Fitting a nanobody to an acidic patch on a cyclic nucleotide-binding domain

A protein surface crowded with carboxylates is awkward to bind. Acidic side chains are well hydrated, and a binder that covers them must replace that water with suitably placed charges or hydrogen bonds, while also making use of any nonpolar surface nearby. A cyclic nucleotide-binding domain-containing protein from Acanthopleuribacteraceae posed this problem for a 118-residue nanobody.

Target sequence: MNTMAQIEIILFLREVKLFQYCSASEILGIAGIAHERVFPADQTIYLPGDPTEFLFCVVEGHIQLEQPDEHGNSESKVLGPHEAFGHREILSGRLRRGTAIAQTETRVLTIDSEDFFDLMANNIEIVKALFRKMLSPT

Starting nanobody: QVQLVESGGGLVQPGGSLRLSCVDSRSISSGYYANWYRQAPGKERELVAALGSRGSATYADSVKGRFTISRDNAKNTVYLQMRDLKPEDTAVYYCNLRPKGDITPLPWGQGTQVTVSS

Structure prediction before any mutation:
């Protein structure tokens, strides 16, 4: 896969579901702290109990995510382009509760946890946009 | 090959204290996340404590209130202060350093054995 130019990162982030309520200026801020990574097929990205140092946005490929649902039962799902993962533990201050594995060769944007909190600390509108997304009915 | 070196383990009675050290012979100028893991015989490696690049600490529930993770940047050393040790804390303890911006941490060291028995 080719490295994304900055403009490609910005345009992609506008379509990420987690950020759907962010303004253009807020997306620019997120793009400024996002970094591209490529995982080979079958690579484990994180396991239960791991520290929550990144959140991820799928650009291309598929991620198998296995984690407890709201009742503590195991739930498995496959994430594709424009979906984010790993953000819930970061925002709640918890360790990883599940397993994330690249099902295919998968390109993601990574966002460092501390950089993300710095961005939010400097712009409350990002926090409001995230609350609107995460507390909305599916 | 230069690797992380853990030290400070040993045999201790229940209720005792130990301070583990983790030294990286390479200076990491960009900041780093620092973590302590442990692995008991027949069990998977588990996180014990995590320290963000700016000093925010997170602990496993089993050690909260008893263990403290800290860092001395001048000495390139990460510490795990363990107090009120219990037999279930018996394990090999490993440190793990991840330079900020990298998804891949530095290679694991050999670890240091902590044994808590009466």
């Amino acid at each position: 896969m080719n490295t994304m130019a900055q403009i490609e990162i910005i345009l992609f982030l506008r379509e990420v579901k987690l950020f759907q309520y962010c303004s253009a200026s807020e997306i620019l801020g997120i793009a400024g702290i996002a970094h591209e990574r490529v995982f080979p097929a079958d690579q484990t990205i994180y396991l239960p109990g791991d520290p929550t140092e990144f959140l991820f946005c799928v650009v291309e490929g598929h991620i198998q995510l296995e984690q407890p649902d709201e009742h503590g039962n195991s739930e498995s799902k496959v994430l594709g382009p424009h979906e984010a993962f790993g953000h819930r533990e970061i925002l709640s201050g918890r360790l990883r509760r599940g397993t994330a594995i690249a099902q295919t060769e998968t390109r993601v944007l990574t966002i460092d946890s501390e950089d993300f909190f710095d961005l939010m600390a400097n712009n409350i509108e990002i926090v409001k946009a995230l609350f609107r997304k995460m507390l909305s009915p599916t | 090959q230069v690797q992380l070196v853990e030290s400070g383990g040993g045999l201790v009675q229940p209720g005792g204290s130990l301070r583990l050290s983790c030294v990286d012979s390479r200076s990491i100028s960009s900041g780093y996340y620092a973590n302590w893991y442990r692995q008991a015989p027949g069990k998977e490696r588990e996180l014990v404590a995590a320290l963000g690049s700016r000093g925010s600490a997170t602990y496993a529930d089993s050690v909260k209130g008893r263990f403290t993770i800290s860092r001395d940047n001048a000495k390139n050393t990460v510490y795990l202060q363990m107090r009120d040790l219990k037999p279930e804390d018996t394990a090999v303890y490993y440190c793990n350093l991840r330079p900020k911006g990298d998804i891949t941490p530095l290679p694991w060291g050999q670890g240091t054995q902590v044994t808590v028995s009466s």

All structures and binding changes described here were computed, and none was measured. Residues are numbered sequentially along each chain, not by an antibody scheme. In each round, a script made substitutions in the best design so far, called the reference.

The target's site combined a helix bearing Glu114, Asp115 and Asp118, strands bearing Arg37, Phe54 and Asp112, and loops bearing Pro51, Thr52, Glu53 and the stretch from Gly93 to Leu95.

Round 1 made G101D+D102K+I103L in CDR3. Gly101 had no steady contact, Asp102 grazed the target's Phe54, and Ile103 lay against the target's Arg37. With these substitutions, the predicted affinity rose, and the variant became the reference. Leu103 packed against both Arg37 and Phe54 and formed a backbone hydrogen bond to Arg37, while Asp101 and Lys102 added no contacts. The leucine's fit was a plausible cause, although it could not be separated from the two charge changes.

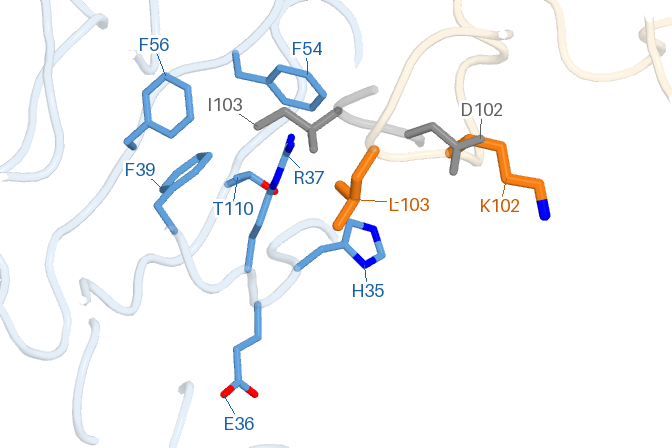
I103L and D102K near the target's Arg37 and Phe54, with old side chains in gray, new ones in orange and target residues in blue. Throughout, dashed lines are the polar contacts of just the one model drawn; the description keeps to bonds found in a majority of the models.

Round 2 made G52K in CDR2, where the glycine only brushed the target's Glu114. The modelled interface was about as stable as before, so the reference stayed. Lys52 hydrogen-bonded to the target's Ser113 and Thr52 backbone and rested against Glu114. These gains may only have offset the cost of desolvating and ordering a lysine.

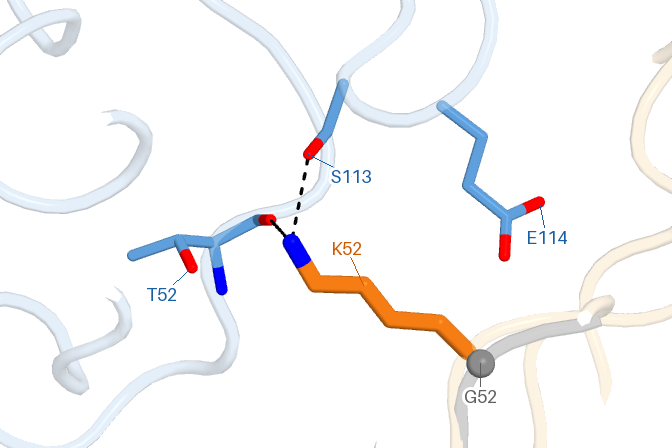
G52K beside the target's Thr52, Ser113 and Glu114.

Round 3 made S56G+L103G. Ser56 in CDR2 had no steady contact, whereas Leu103 engaged the target's Arg37 and Phe54. Edited this way, the binder was expected to bind less strongly, and it was set aside. Gly103 lost the hold on Arg37 and scarcely reached Phe54, and several contacts elsewhere also disappeared. Lost packing was the likely reason, though a second glycine could have loosened CDR2.

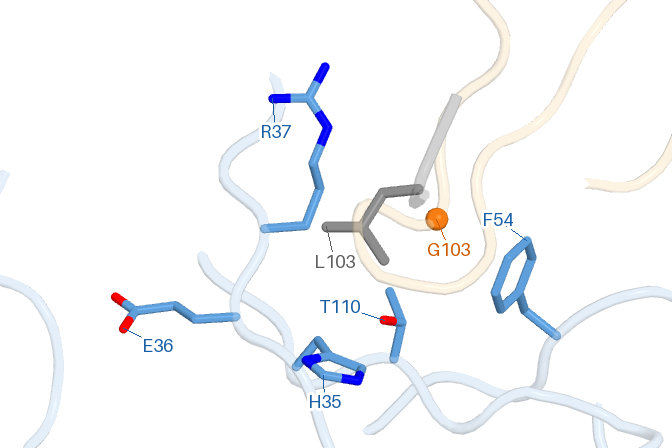
L103G near the target's Arg37, Phe54 and Thr110.

Round 4 made G52V+L103F, replacing the glycine beside the target's Glu114 and the leucine on its Arg37 and Phe54. Following these substitutions, predicted binding was far weaker, and the reference was kept. The complex could not be modelled with confidence, leaving no contacts to interpret. A branched valine might have strained CDR2, or a rigid ring might have fitted poorly at position 103.

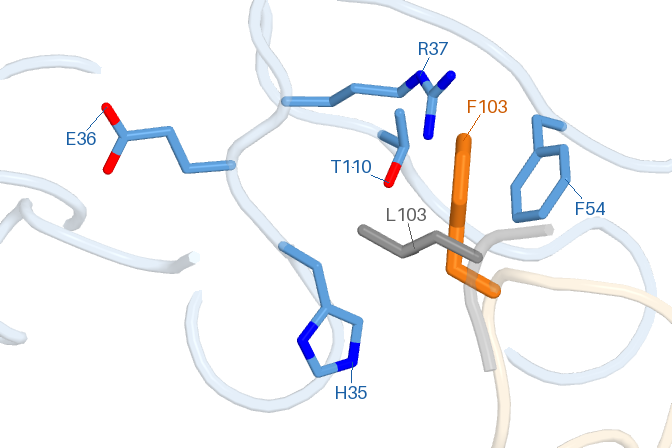
L103F with the target's Arg37, Phe54 and Thr110.

Round 5 made S53R+T58L in CDR2. Ser53 hydrogen-bonded to the target's Glu114, and Thr58 touched the target's Leu95. Computationally, this variant bound favorably compared with the reference and replaced it. Arg53 formed salt bridges with Asp112, Glu114 and Asp115, although the binder's Lys100 gave up its bridge to Asp112. Leu58 spread across Gly93, Arg94 and Leu95. Both changes made chemical sense, since a guanidinium group can serve several carboxylates and leucine buries more nonpolar surface than threonine.

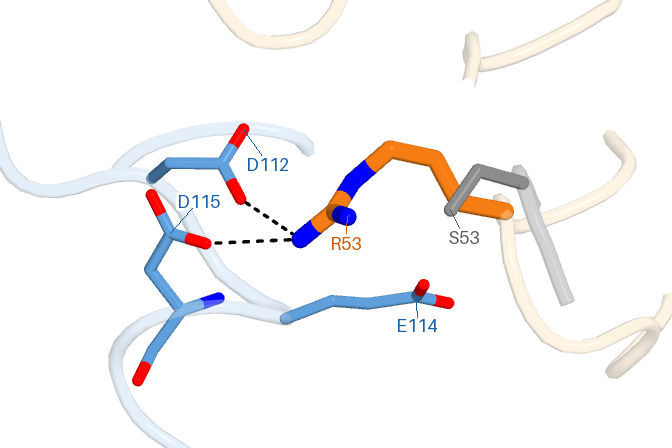
S53R among the target's Asp112, Glu114 and Asp115.

Round 6 made Y33D in CDR1. Tyr33 lay against the target's Glu53, Asp112 and Glu114, hydrogen-bonding to Asp112 and the Glu114 backbone. With Y33D, the predicted affinity fell sharply, and the change was dropped. Asp33 put a negative charge close to all three acids, so repulsion probably compounded the loss of the ring's packing.

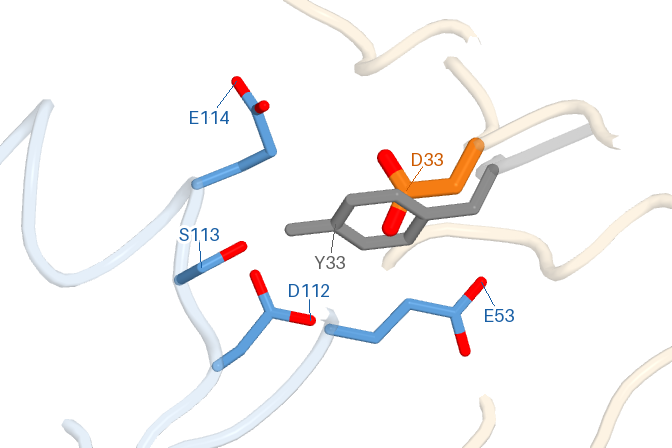
Y33D facing the target's Glu53, Asp112 and Glu114.

Round 7 made T104V at a CDR3 position that only skimmed the target's Arg37. The predicted interface was about as stable as before, and threonine was retained. Valine made the same marginal contact, suggesting that exchanging a hydroxyl for a methyl mattered little at this edge of the site.

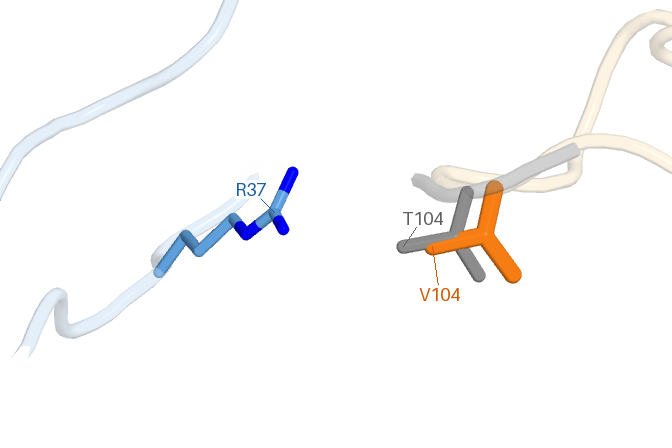
T104V next to the target's Arg37.

Round 8 made L58M+R98K+K100E. Leu58 covered the target's Gly93 to Leu95. In CDR3, Arg98 bridged the target's Glu53 and Asp112 and packed on its Phe54, while Lys100 paired with its Asp115. So edited, the binder was predicted to bind less strongly and was not kept. Met58 shifted to Thr52 and Leu95, Lys98 retained only the Glu53 bridge, and Glu100 lost the Asp115 pairing. The binder's Tyr33 also lost several contacts. Reversing a charge beside an acidic patch was probably costly, but all three substitutions could have contributed.

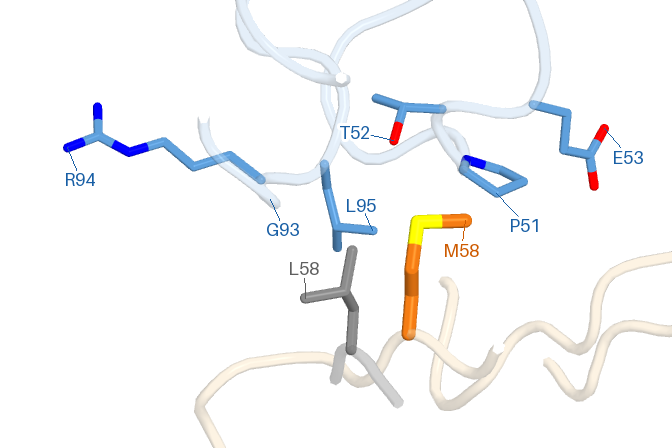
L58M near the target's Thr52, Gly93, Arg94 and Leu95.

Round 9 made G52K again, now in a reference containing Arg53 and Leu58, where Gly52 still only brushed the target's Glu114. Following this substitution, the binder was predicted to bind more strongly, and it became the reference. Lys52 made the contacts seen in round 2, plus a hydrogen bond to the target's Thr52 side chain. The altered CDR2 may have positioned the lysine better. A substitution that looked neutral in one background was thus worth revisiting in another.

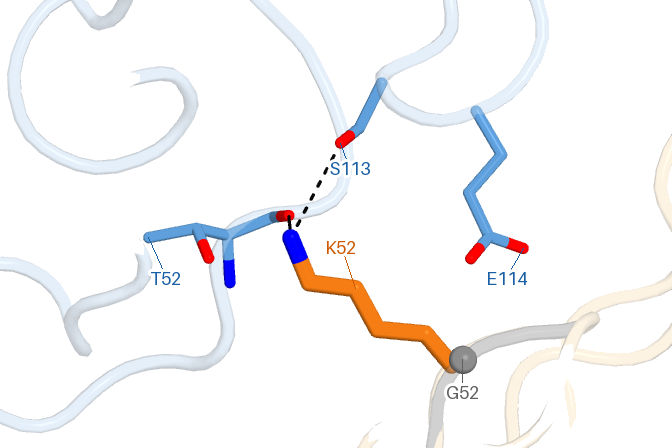
G52K with the target's Thr52, Ser113 and Glu114.

Round 10 made L58G, changing the residue that lay across the target's Gly93, Arg94 and Leu95. Computationally, the variant bound unfavorably compared with the reference and was discarded. Gly58 barely reached Leu95, and the binder's Leu47 lost contact with the target's Gly49. Because this substitution came alone, it supported a real contribution from the leucine.

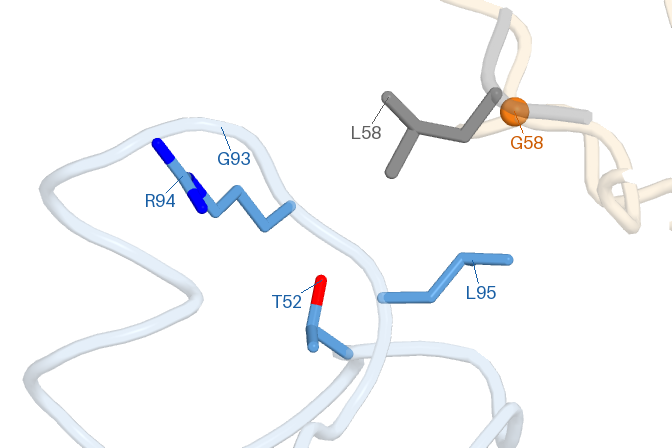
L58G opposite the target's Gly93, Arg94 and Leu95.

Round 11 made A50M+R53K+L58E in CDR2. Ala50 lightly touched the target's Pro51 and Leu95, Arg53 bridged its Asp112 and Asp115, and Leu58 covered its Gly93 to Leu95. With these substitutions, the predicted affinity dropped steeply, and the reference stood. No reliable pose emerged. Crowding at position 50, loss of the guanidinium at 53 and a charge on the nonpolar patch at 58 were all possible causes.

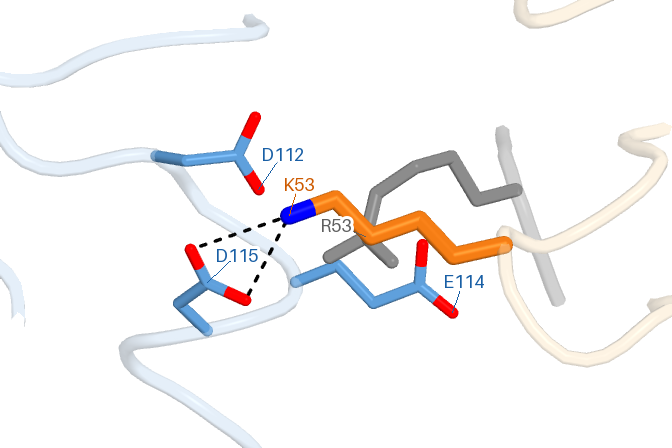
R53K with the target's Asp112, Glu114 and Asp115.

Round 12 made R54K+R98V. Arg54 in CDR2 formed salt bridges with the target's Glu114 and Asp118, and Arg98 did so with its Glu53 and Asp112. The modelled interface was much less stable afterward, so neither change was kept. Lys54 held the Asp118 bridge but lost the one to Glu114. Val98 merely lay against Glu53, without either bridge or the Phe54 contact. Leaving those acids without the charge at position 98 probably mattered, though the effect was not isolated.

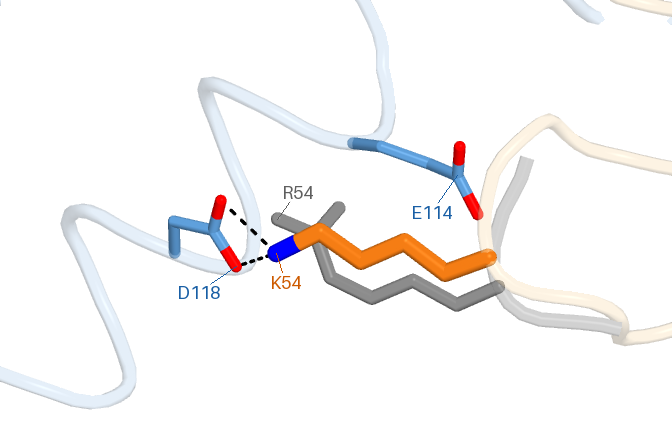
R54K beside the target's Glu114 and Asp118.

Round 13 made Y33W+R53K. Tyr33 sat on the target's Glu53, Asp112 and Glu114, and Arg53 bridged its Asp112 and Asp115. With both edits, the binder was expected to bind much less strongly and was set aside. Trp33 touched Thr52, Glu53 and Glu114 but not Asp112, and Lys53 formed no salt bridges. The binder's Lys52 also lost its hydrogen bonds to Thr52. The larger ring may have displaced its neighbors, while lysine apparently could not span the acids as arginine had.

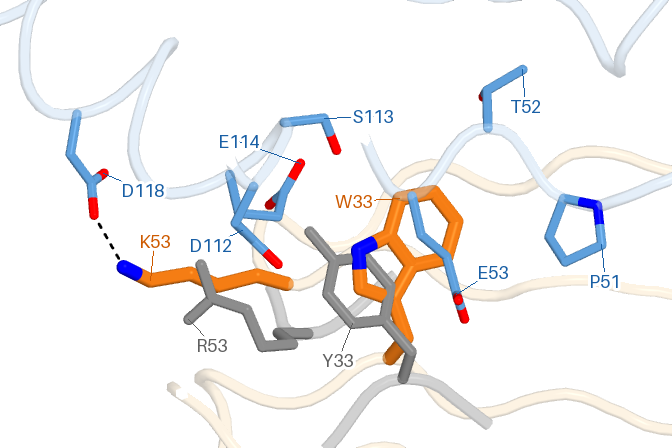
Y33W and R53K near the target's Thr52, Glu53, Asp112 and Glu114.

Round 14 made A50N+K100R. Ala50 grazed the target's Pro51 and Leu95, and Lys100 paired with its Asp115. Following these substitutions, predicted binding was about as strong as before, leaving the reference unchanged. Asn50 packed against Pro51 and hydrogen-bonded to Glu53, but the binder's Lys52 lost its bond to Ser113, perhaps cancelling the gain. Arg100 kept the Asp115 bridge, suggesting that either cation could serve there.

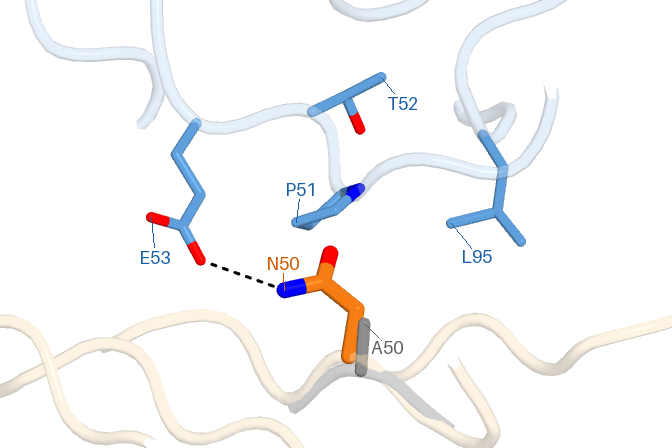
A50N near the target's Pro51, Glu53 and Leu95.

Round 15 made Y33F+R54H. Tyr33 packed among the target's acids and hydrogen-bonded to Asp112 and the Glu114 backbone, while Arg54 bridged Glu114 and Asp118. Computationally, the variant bound favorably compared with the reference and took its place. Phe33 preserved the packing without the hydrogen bonds. His54 kept a backbone hydrogen bond to Glu114, lay against Glu114 and Asp118, and hydrogen-bonded to Asp118. The contacts did not readily explain the gain, since several polar interactions were lost. A lower desolvation cost was one possibility, and neither substitution could be credited alone.

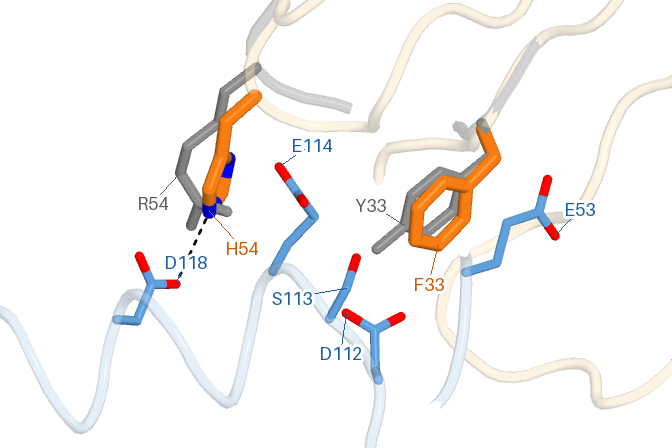
Y33F and R54H with the target's Glu53, Asp112, Glu114 and Asp118.

Round 16 made L58T, returning the residue over the target's Gly93 to Leu95 to its starting identity. With L58T, the predicted affinity fell sharply, and leucine was retained. Thr58 touched only Leu95, again pointing to the value of covering the whole loop segment. The contacts did not explain why this drop exceeded the one with glycine, which had been tested in a different reference.

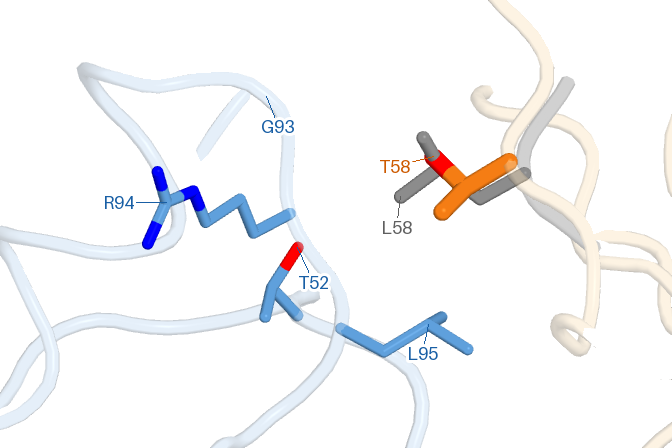
L58T opposite the target's Gly93, Arg94 and Leu95.

The best design overall came from round 15 and carried Y33F+G52K+S53R+R54H+T58L+G101D+D102K+I103L. It was predicted to bind far better than the starting nanobody, with a confidently modelled interface.

Final nanobody: QVQLVESGGGLVQPGGSLRLSCVDSRSISSGYFANWYRQAPGKERELVAALKRHGSALYADSVKGRFTISRDNAKNTVYLQMRDLKPEDTAVYYCNLRPKDKLTPLPWGQGTQVTVSS

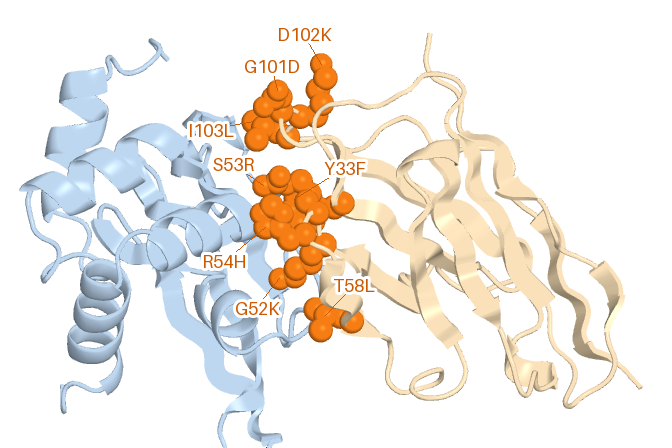
The final complex, with the target in pale blue, the binder in pale orange and side chains that differ from the start as orange spheres.

For this target, the predictions favored well-placed cations around the acids. These were the binder's Arg53 at the target's Asp112 and Asp115, Arg98 at Glu53, and lysine or arginine at position 100 facing Asp115. Lys52 added hydrogen bonds to the target's Thr52, but helped only once Arg53 and Leu58 were present. More charge was not always needed, as histidine served at position 54 opposite Glu114 and Asp118. Position 33 suited a six-membered aromatic ring, with the hydroxyl apparently dispensable.

Around this polar center, the predictions favored leucine at position 58, over the target's Gly93 to Leu95, and at position 103, against its Arg37 and Phe54. The binder's Asn35 and Leu47 also contacted the target's Pro51 but were never varied. The clearest things to avoid were an acid at position 33 and a small residue at 58. Less certainly, because they came with other substitutions, the predictions disfavored tryptophan at 33, lysine at 53, replacing Arg98, an acid at 58 or 100, and glycine or phenylalanine at 103.